# Mutating an antibody against ribosomal protein L30

The target is archaeal 50S ribosomal protein L30: MSKLVAVKVRGSIDANQKVKKTLQTLGLEKKNQARVMEDTDSNKGNMQQAKDYIAYGEVSDDFAEEIGEVGETVSLSPPSGGFKSTKRQYHQGGSLGNRDDMESLLKKMN

Our starting antibody Fv, numbered sequentially along each chain: VH: EVQLVESGGGLVQPGGSLRLSCAASGYKFKRYAIHWVRQAPGKGLEWIGGIFPSLGLKIFSPKFKGRFTISADTSKNTAYLQMNSLRAEDTAVYYCARQGVHHGFDYWGQGTLVTVSS VL: DIQMTQSPSSLSASVGDRVTITCRASSSDGDIDVHWYQQKPGKAPKLLIYSNSNLESGVPSRFSGSRSGTDFTLTISSLQPEDFATYYCQQDEEGWTFGQGTKVEIK

Modelled complex:
């Protein structure tokens, strides 16, 4: 079983209003806020709409429990050593978007 | 209601060690970072470091890294500050504080005094 | 780390005065937010304003906060006897560093 976790890694001052509304709905208005969600296609779709400002991906249920309850926003610290580029997608060598290593990223956010 | 209570302060010799405790109640301890902040007599607030208890994630001010360590015991809802190689300049009131979702420190303990003196 | 330079370091004021305290951040970029705290002698700090301008629950509306560029401001619109205290700003972007404090004293 898995959950989705998203973390805001980039400031959204420059975002268009649709993206700002999506971030507000996700509860991710400040950098380093994280939110646990059910692993559904609908929730993935919402995270995709904000992909240029967040890192997100699947985590195990056990790992998600250590972060927070489903639907709650928590505040994490900036990662040790910093993020990779916060202006490029993960598949391009950056931090943003859907990631297959979310547990590793979150462990560095101490 | 949220409460944080520091304990473990006292008189210690230079070069000594001391462990402070921050007992938390009234909220889900695992879900909020706890920070240590100190204040020397007549001086301002100085951030030491923090810990996110469930993941053990830590962040330190560079000034304190190496001499001080932070830990948490989620079964006891308690955070700890281990201070080693203490110096007279470490004399201060030590507070623990909870980091809110907005990153502000929304709840503070009343502090515990550490005096480093011969 | 981002340094917060707080001014003035102290001020004297009378009940009813408008008081303004400023913190300047050493870096201009990013989503720096500032939190404001009040501390009375012998007491722990108390959060007043979070994220530049949001009043913490139970804080009187005479307190307000704002941001202009790298300048962050705490304003007390009409000073009350219980507001004589030391005020600290705190940034949350790189570390959790505090300004040096502003002591507000009775004139």
């Amino acid at each position: 079983m898995s959950k989705l976790v998203a973390v805001k890694v980039r400031g959204s001052i420059d975002a268009n209003q649709k993206v700002k509304k999506t971030l507000q709905t996700l509860g991710l208005e400040k950098k380093n806020q994280a939110r646990v969600m059910e692993d559904t296609d609908s929730n993935k779709g919402n995270m995709q709409q904000a992909k240029d400002y967040i890192a997100y991906g699947e985590v195990s249920d056990d790992f998600a429990e250590e972060i927070g309850e489903v639907g709650e926003t928590v505040s994490l610290s900036p990662p040790s050593g910093g993020f990779k580029s916060t202006k490029r997608q993960y598949h391009q060598g950056g931090s943003l978007g859907n990631r297959d290593d979310m547990e590793s990223l979150l462990k560095k956010m101490n | 209601e949220v409460q944080l209570v520091e304990s473990g302060g006292g008189l210690v010799q230079p070069g000594g060690s001391l462990r402070l405790s921050c007992a938390a109640s009234g909220y889900k301890f695992k879900r909020y970072a706890i920070h240590w902040v100190r204040q020397a007599p007549g001086k301002g607030l100085e951030w030491i470091g923090g810990i996110f208890p469930s993941l053990g994630l830590k962040i330190f001010s560079p000034k304190f890294k190496g001499r001080f360590t932070i830990s948490a015991d989620t079964s006891k809802n308690t955070a700890y500050l281990q201070m080693n190689s203490l110096r007279a300049e470490d004399t201060a009131v030590y507070y623990c504080a909870r980091q809110g979702v907005h990153h502000g420190f929304d709840y503070w303990g009343q502090g515990t005094l550490v005096t480093v003196s011969s | 780390d981002i340094q917060m330079t707080q001014s003035p370091s102290s001020l004297s004021a009378s009940v009813g005065d408008r008081v303004t305290i400023t913190c300047r951040a050493s870096s201009s970029d990013g989503d720096i937010d500032v939190h404001w705290y009040q501390q009375k002698p012998g007491k722990a700090p108390k959060l007043l304003i979070y994220s530049n301008s949001n009043l913490e629950s139970g804080v009187p509306s005479r307190f307000s906060g704002s941001r202009s560029g790298t300048d962050f401001t705490l304003t007390i619109s009409s000073l009350q006897p219980e507001d004589f205290a030391t005020y600290y700003c705190q940034q949350d972007e790189e570390g959790w560093t505090f300004g040096q404090g502003t002591k507000v004293e009775i004139k």

Every structure and binding effect we discuss is computed, and none is measured in a laboratory.

## Candidate 1

Is heavy Ser54Gly + Leu57Phe + His102Ser + Gly104Asp a stronger binder? No, it is predicted to be weaker, so the starting design remains our template, the best design so far. There, heavy Ser54 hydrogen-bonds to the backbone of target Glu66, and heavy Leu57 rests against target Met109 and Asn110. The candidate cannot be placed reliably, so no new contacts explain the loss.

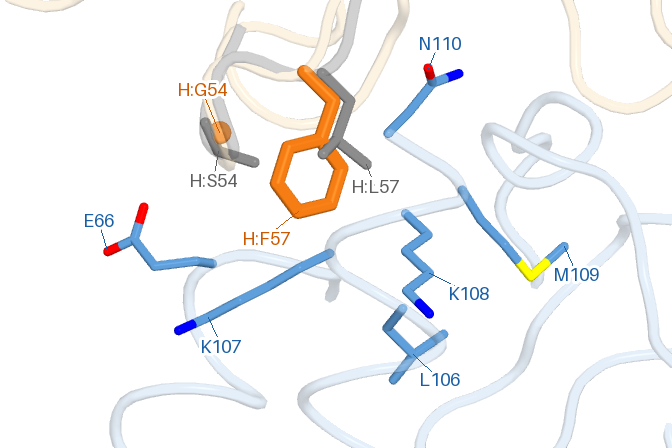
Heavy Leu57Phe + Ser54Gly near target Glu66 and Met109, with old side chains gray, new ones orange and target residues blue. In every panel, a dashed line is a polar contact in that particular model; the description keeps to bonds found in a majority of the models.

## Candidate 2

True or false: light Asp31Trp + Ser51Tyr weakens binding? True, predicted binding is far weaker, with no dependable pose. Light Asp31 sits against target Gly11 and Lys31, while light Ser51 grazes target Lys30. Two large rings may crowd this basic loop.

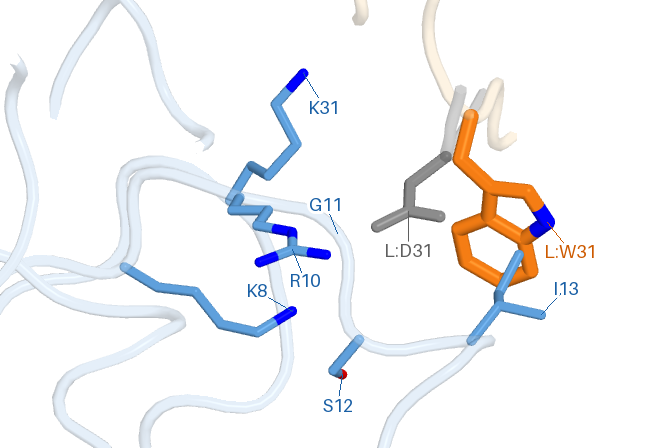
Light Asp31Trp, overlaid on the template's pose, near target Gly11 and Lys31.

## Candidate 3

Is heavy Arg31Lys + Leu57Phe + His103Glu with light Gly30Asp a help, a hindrance, or neither? A large predicted hindrance. Heavy His103 hydrogen-bonds to the target's Ser75 and Lys31 backbone. Glutamate cannot donate such bonds, which may matter, though the new placement is uncertain.

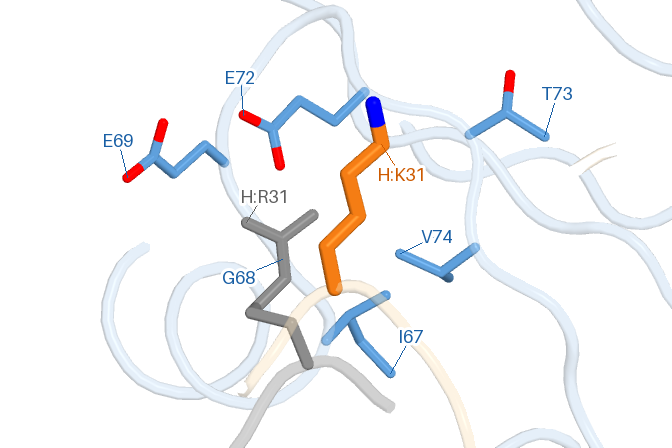
Heavy Arg31Lys near target Ile67, Gly68 and Glu72.

## Candidate 4

Would you class heavy Arg31Ile + Leu55Tyr as affinity-enhancing, affinity-reducing, or neutral? Strongly affinity-reducing in the model, which finds no convincing pose. Isoleucine cannot keep arginine's salt bridge to target Glu72, and tyrosine's hydroxyl may fit poorly near target Phe63 and Ile67. Either could contribute.

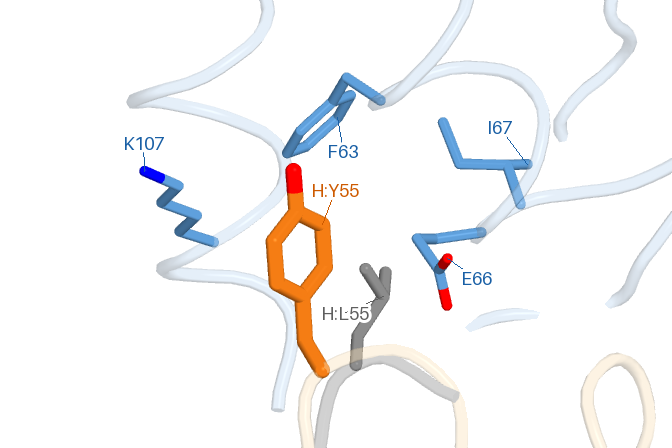
Heavy Leu55Tyr, overlaid on the template's pose, near target Phe63 and Ile67.

## Candidate 5

How does heavy Arg31Gly with light Asp92Glu fare against the template? Far worse in prediction, with its placement unresolved. Glycine leaves no side chain to cover target Ile67 and Gly68, while lengthening light Asp92 may misalign its salt bridge to target Lys30.

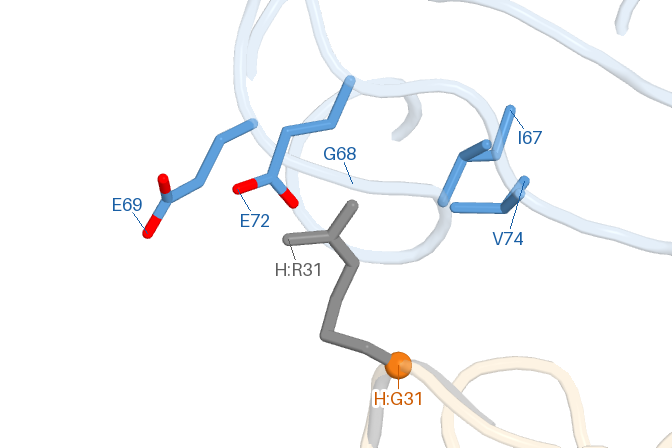
Heavy Arg31Gly, overlaid on the template's pose, near target Ile67 and Glu72.

## Candidate 6

Is heavy Ser54Asp + Leu57Met + Gly100Asp with light Gly30Pro a stronger binder? No, it is modelled as far weaker and has no trustworthy pose. Aspartate at heavy 54 may repel target Glu66, and replacing two glycines may strain the antibody's loops.

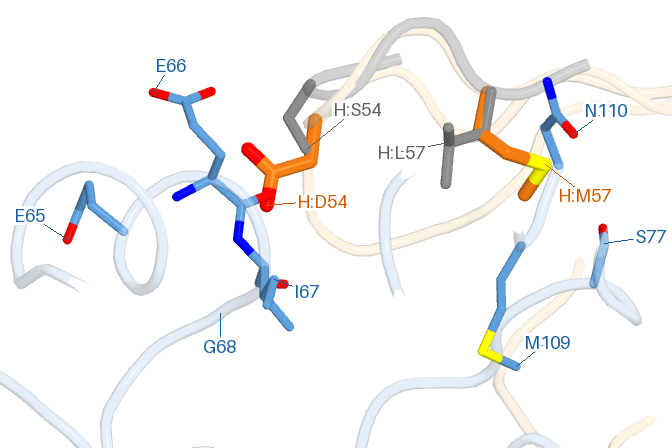
Heavy Leu57Met + Ser54Asp, overlaid on the template's pose, near target Glu66 and Met109.

## Candidate 7

True or false: heavy Phe52Ile + Leu55Met with light Asp92Glu + Glu93Arg weakens binding? True, computed binding falls sharply, and the pose is uncertain. Light Glu93 pairs with target Lys31, so arginine probably turns attraction into repulsion. The heavy Phe52 ring that lies against target Leu76 also disappears.

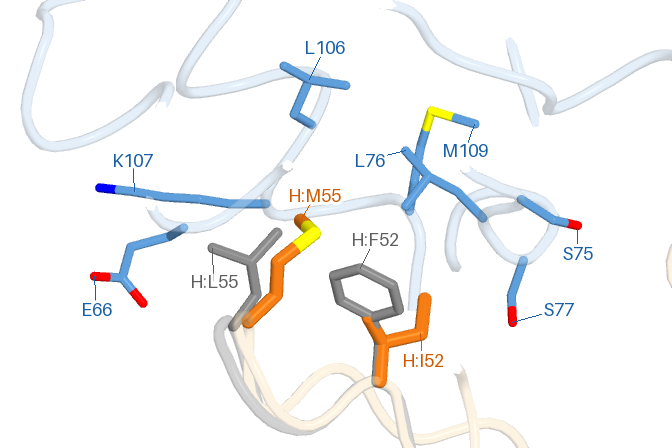
Heavy Phe52Ile + Leu55Met, overlaid on the template's pose, near target Leu76 and Glu66.

## Candidate 8

What is your verdict on heavy Phe52Ile + His103Phe: help, hindrance, or neither? A severe hindrance to predicted binding. Phenylalanine cannot make histidine's hydrogen bonds to target Lys31 and Ser75. Without a reliable pose or single mutations, we cannot separate this from the change beside target Leu76.

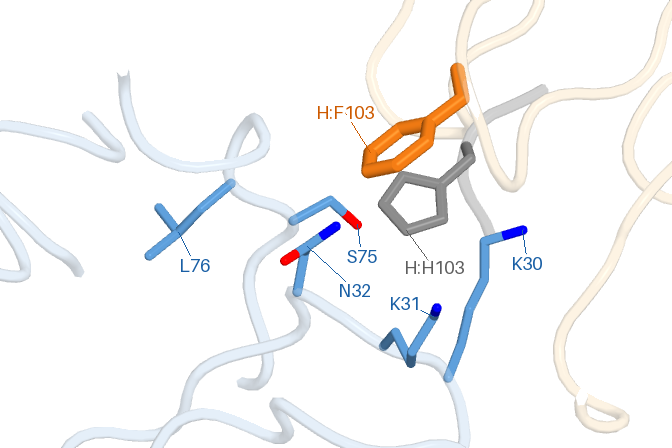
Heavy His103Phe near target Lys30, Lys31 and Ser75.

## Candidate 9

Does heavy Lys30Thr + Arg31Lys + Ile59Tyr with light Asp31Glu enhance affinity, reduce it, or neither? It greatly reduces expected affinity, leaving no clear pose. Threonine cannot replace the salt bridge from heavy Lys30 to target Glu66, one plausible cause among four mutations.

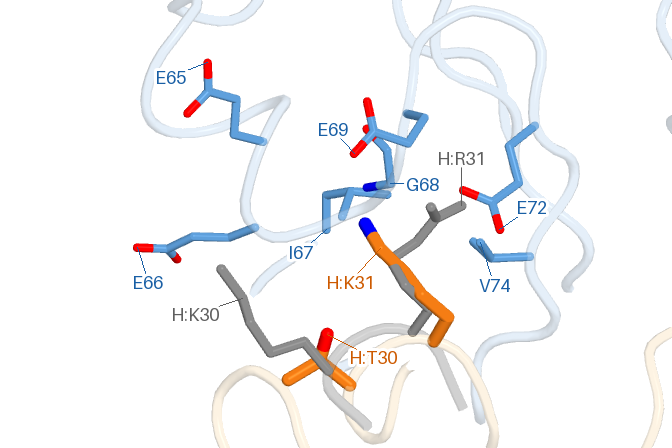
Heavy Arg31Lys + Lys30Thr near target Glu66 and Glu72.

## Candidate 10

How does heavy Ser54Gly + His102Trp fare? Better in prediction, and it becomes the template. Heavy His102 only brushes target Lys30, whereas tryptophan lies against both target Glu29 and Lys30, probably covering their carbon stems. Glycine gives up serine's hydrogen bond to target Glu66, and light Trp96 gains contact with target Ser77. The larger ring is a likely contributor, but it is not tested alone.

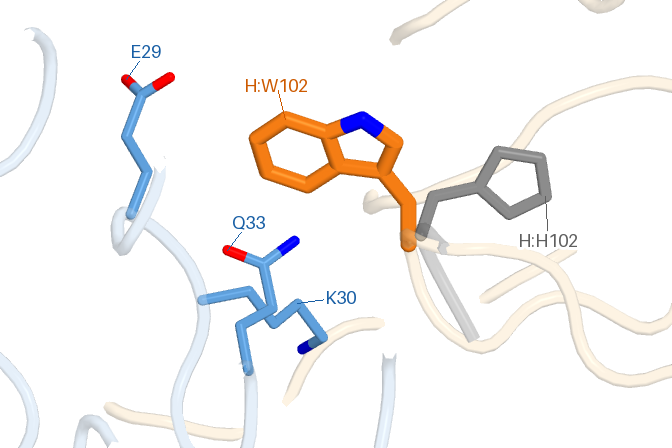
Heavy His102Trp near target Glu29 and Lys30.

## Candidate 11

Is heavy Val101Leu with light Gly30Ser a stronger binder? Yes, it is predicted to be stronger, and both mutations join the template. Leucine keeps valine's backbone hydrogen bond to target Gln33 and also reaches target Thr73 and Val74, suggesting that its length adds useful nonpolar contact. Light Ser30 merely grazes target Ile13. Elsewhere, heavy His103 settles against target Ser75, and light Asp31 against target Lys31.

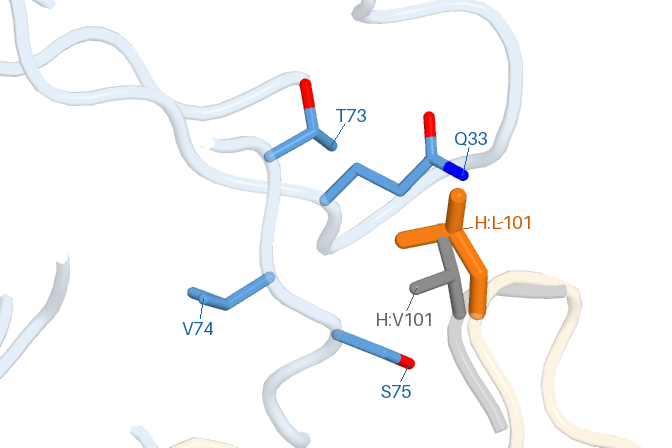
Heavy Val101Leu near target Gln33, Thr73 and Val74.

## Candidate 12

True or false: heavy Arg31His + Ile51Phe + Leu55Phe + Gly104Glu weakens binding? False, modelled binding becomes far stronger, and we carry all four forward. Heavy Phe55 keeps leucine's contacts with target Phe63, Glu66 and Ile67, adds target Lys107 and Asn110, and bonds backbone to backbone with the latter. Its ring seems suited to spanning these helical stretches.

Heavy His31 gives up salt bridges to target Glu65 and Glu72, but retains the hydrogen bond to the former's backbone and covers target Ile67 through Glu69. Heavy 51 and 104 make no lasting contact before or after, and heavy Phe52 takes over from light Trp96 against target Ser77. No single mutation can claim the gain.

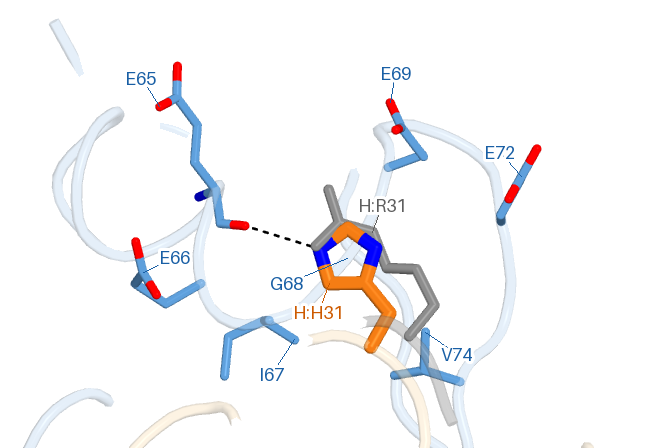
Heavy Arg31His near target Glu65, Ile67, Gly68 and Glu69.

## Candidate 13

Is heavy Leu101Met with light Asp31Glu a help, a hindrance, or neither? Neither, really: predicted binding is about the same, and the template stays. Methionine keeps target Gln33 and Thr73 but loses Val74. Glutamate loses the salt bridge to target Lys31, yet still touches it and adds target Gly11. These changes may be minor, or may cancel.

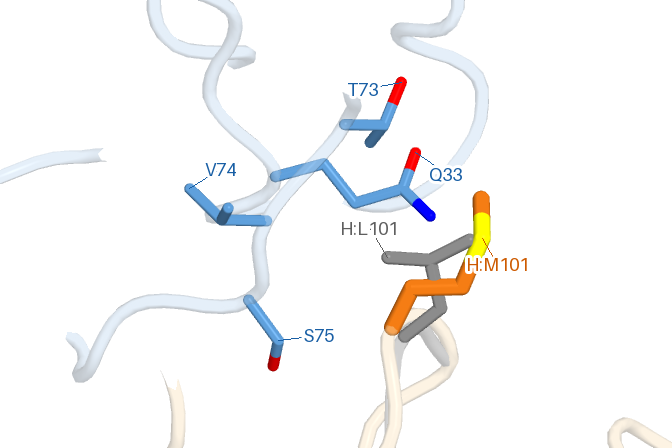
Heavy Leu101Met near target Gln33, Thr73 and Val74.

## Candidate 14

How would you classify heavy Gly54Arg + His103Asn: enhancing, reducing, or neutral? Affinity-reducing in the model, so we keep the template. Arginine adds hydrogen bonds to target Glu66, Ile67 and Asn110, but heavy His31 loses its hold on target Glu65, Gly68 and Glu69. Asparagine keeps the bond to target Ser75 while losing target Lys31 and Asn32. The losses apparently outweigh the additions.

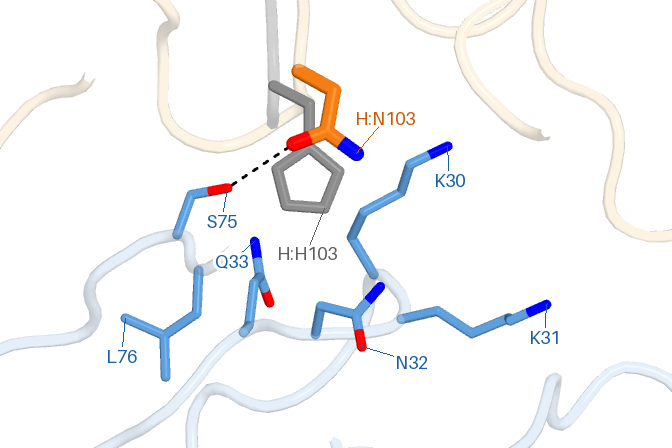
Heavy His103Asn near target Lys31, Asn32 and Ser75.

## Candidate 15

How does heavy Lys30Leu + Leu57Ser with light Ser30Val + Asp92His fare? Worse in prediction, and the template stands. The salt bridges from heavy Lys30 to target Glu66 and light Asp92 to target Lys30 both give way to simple packing. Heavy Ser57 gains hydrogen bonds to the target backbone at Lys107 and Asn110, and light Val30 meets target Ile13, but these seemingly cannot repay the lost charge pairs.

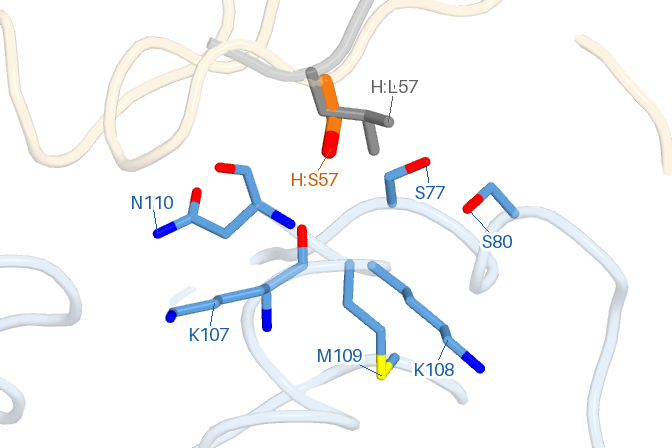
Heavy Leu57Ser near target Lys107, Met109 and Asn110.

## Candidate 16

Is heavy Gly100Pro with light Asp33Arg a stronger binder? No, it is computed to be far weaker, with no credible pose. The heavy Gly100 backbone hydrogen-bonds to target Ser75, an arrangement proline may disrupt. Light Asp33 pairs with target Lys30, which arginine probably repels.

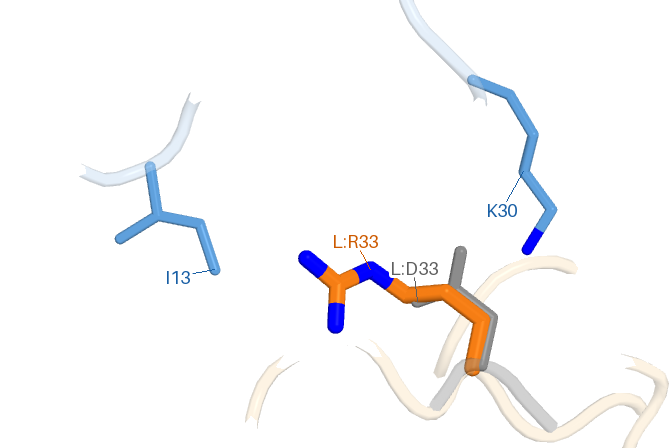
Light Asp33Arg, overlaid on the template's pose, near target Ile13 and Lys30.

## Candidate 17

True or false: heavy Phe55Trp with light Asp31Leu weakens binding? True, it is predicted to be weaker, and the template is unchanged. Tryptophan touches the same target residues as phenylalanine, whereas leucine loses the salt bridge to target Lys31 and hardly reaches it. The missing charge looks the likelier cause, though the bigger ring may contribute.

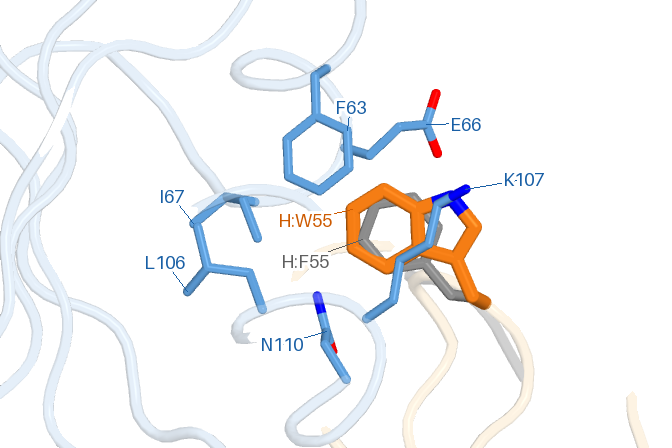
Heavy Phe55Trp near target Phe63, Ile67 and Asn110.

## What does this target want?

The best design is candidate 12, predicted to bind far better than the start. It carries heavy Arg31His + Ile51Phe + Ser54Gly + Leu55Phe + Val101Leu + His102Trp + Gly104Glu and light Gly30Ser.

Its sequence: VH: EVQLVESGGGLVQPGGSLRLSCAASGYKFKHYAIHWVRQAPGKGLEWIGGFFPGFGLKIFSPKFKGRFTISADTSKNTAYLQMNSLRAEDTAVYYCARQGLWHEFDYWGQGTLVTVSS VL: DIQMTQSPSSLSASVGDRVTITCRASSSDSDIDVHWYQQKPGKAPKLLIYSNSNLESGVPSRFSGSRSGTDFTLTISSLQPEDFATYYCQQDEEGWTFGQGTKVEIK

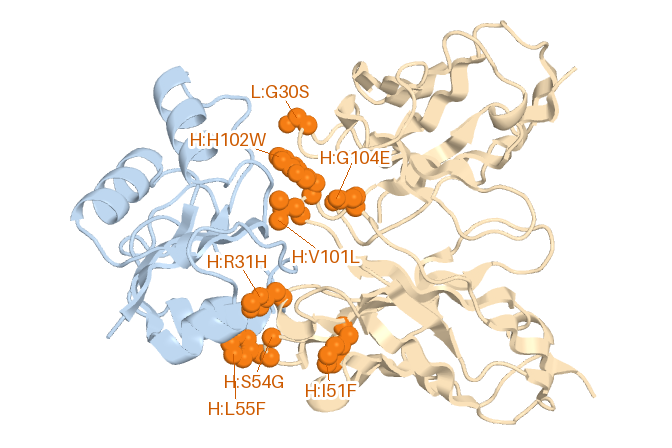
The final complex, with the target pale blue, the antibody pale orange and mutated side chains as orange spheres.

The predictions favor matched charges: light Asp31, Asp33, Asp92 and Glu93 around target Lys30 and Lys31, and heavy Lys28 and Lys30 opposite target Glu69 and Glu66. They also favor broad packing by aromatic rings at heavy 52, 55 and 102 and leucines at heavy 57 and 101. Heavy His31 bonds to the target backbone, while heavy Gln99, Gly100 and His103 hydrogen-bond to target Ser75.

They disfavor removing or reversing the paired charges, replacing heavy His103, and giving heavy Gly100 a side chain. Because every candidate combines mutations, each of these preferences remains an inference.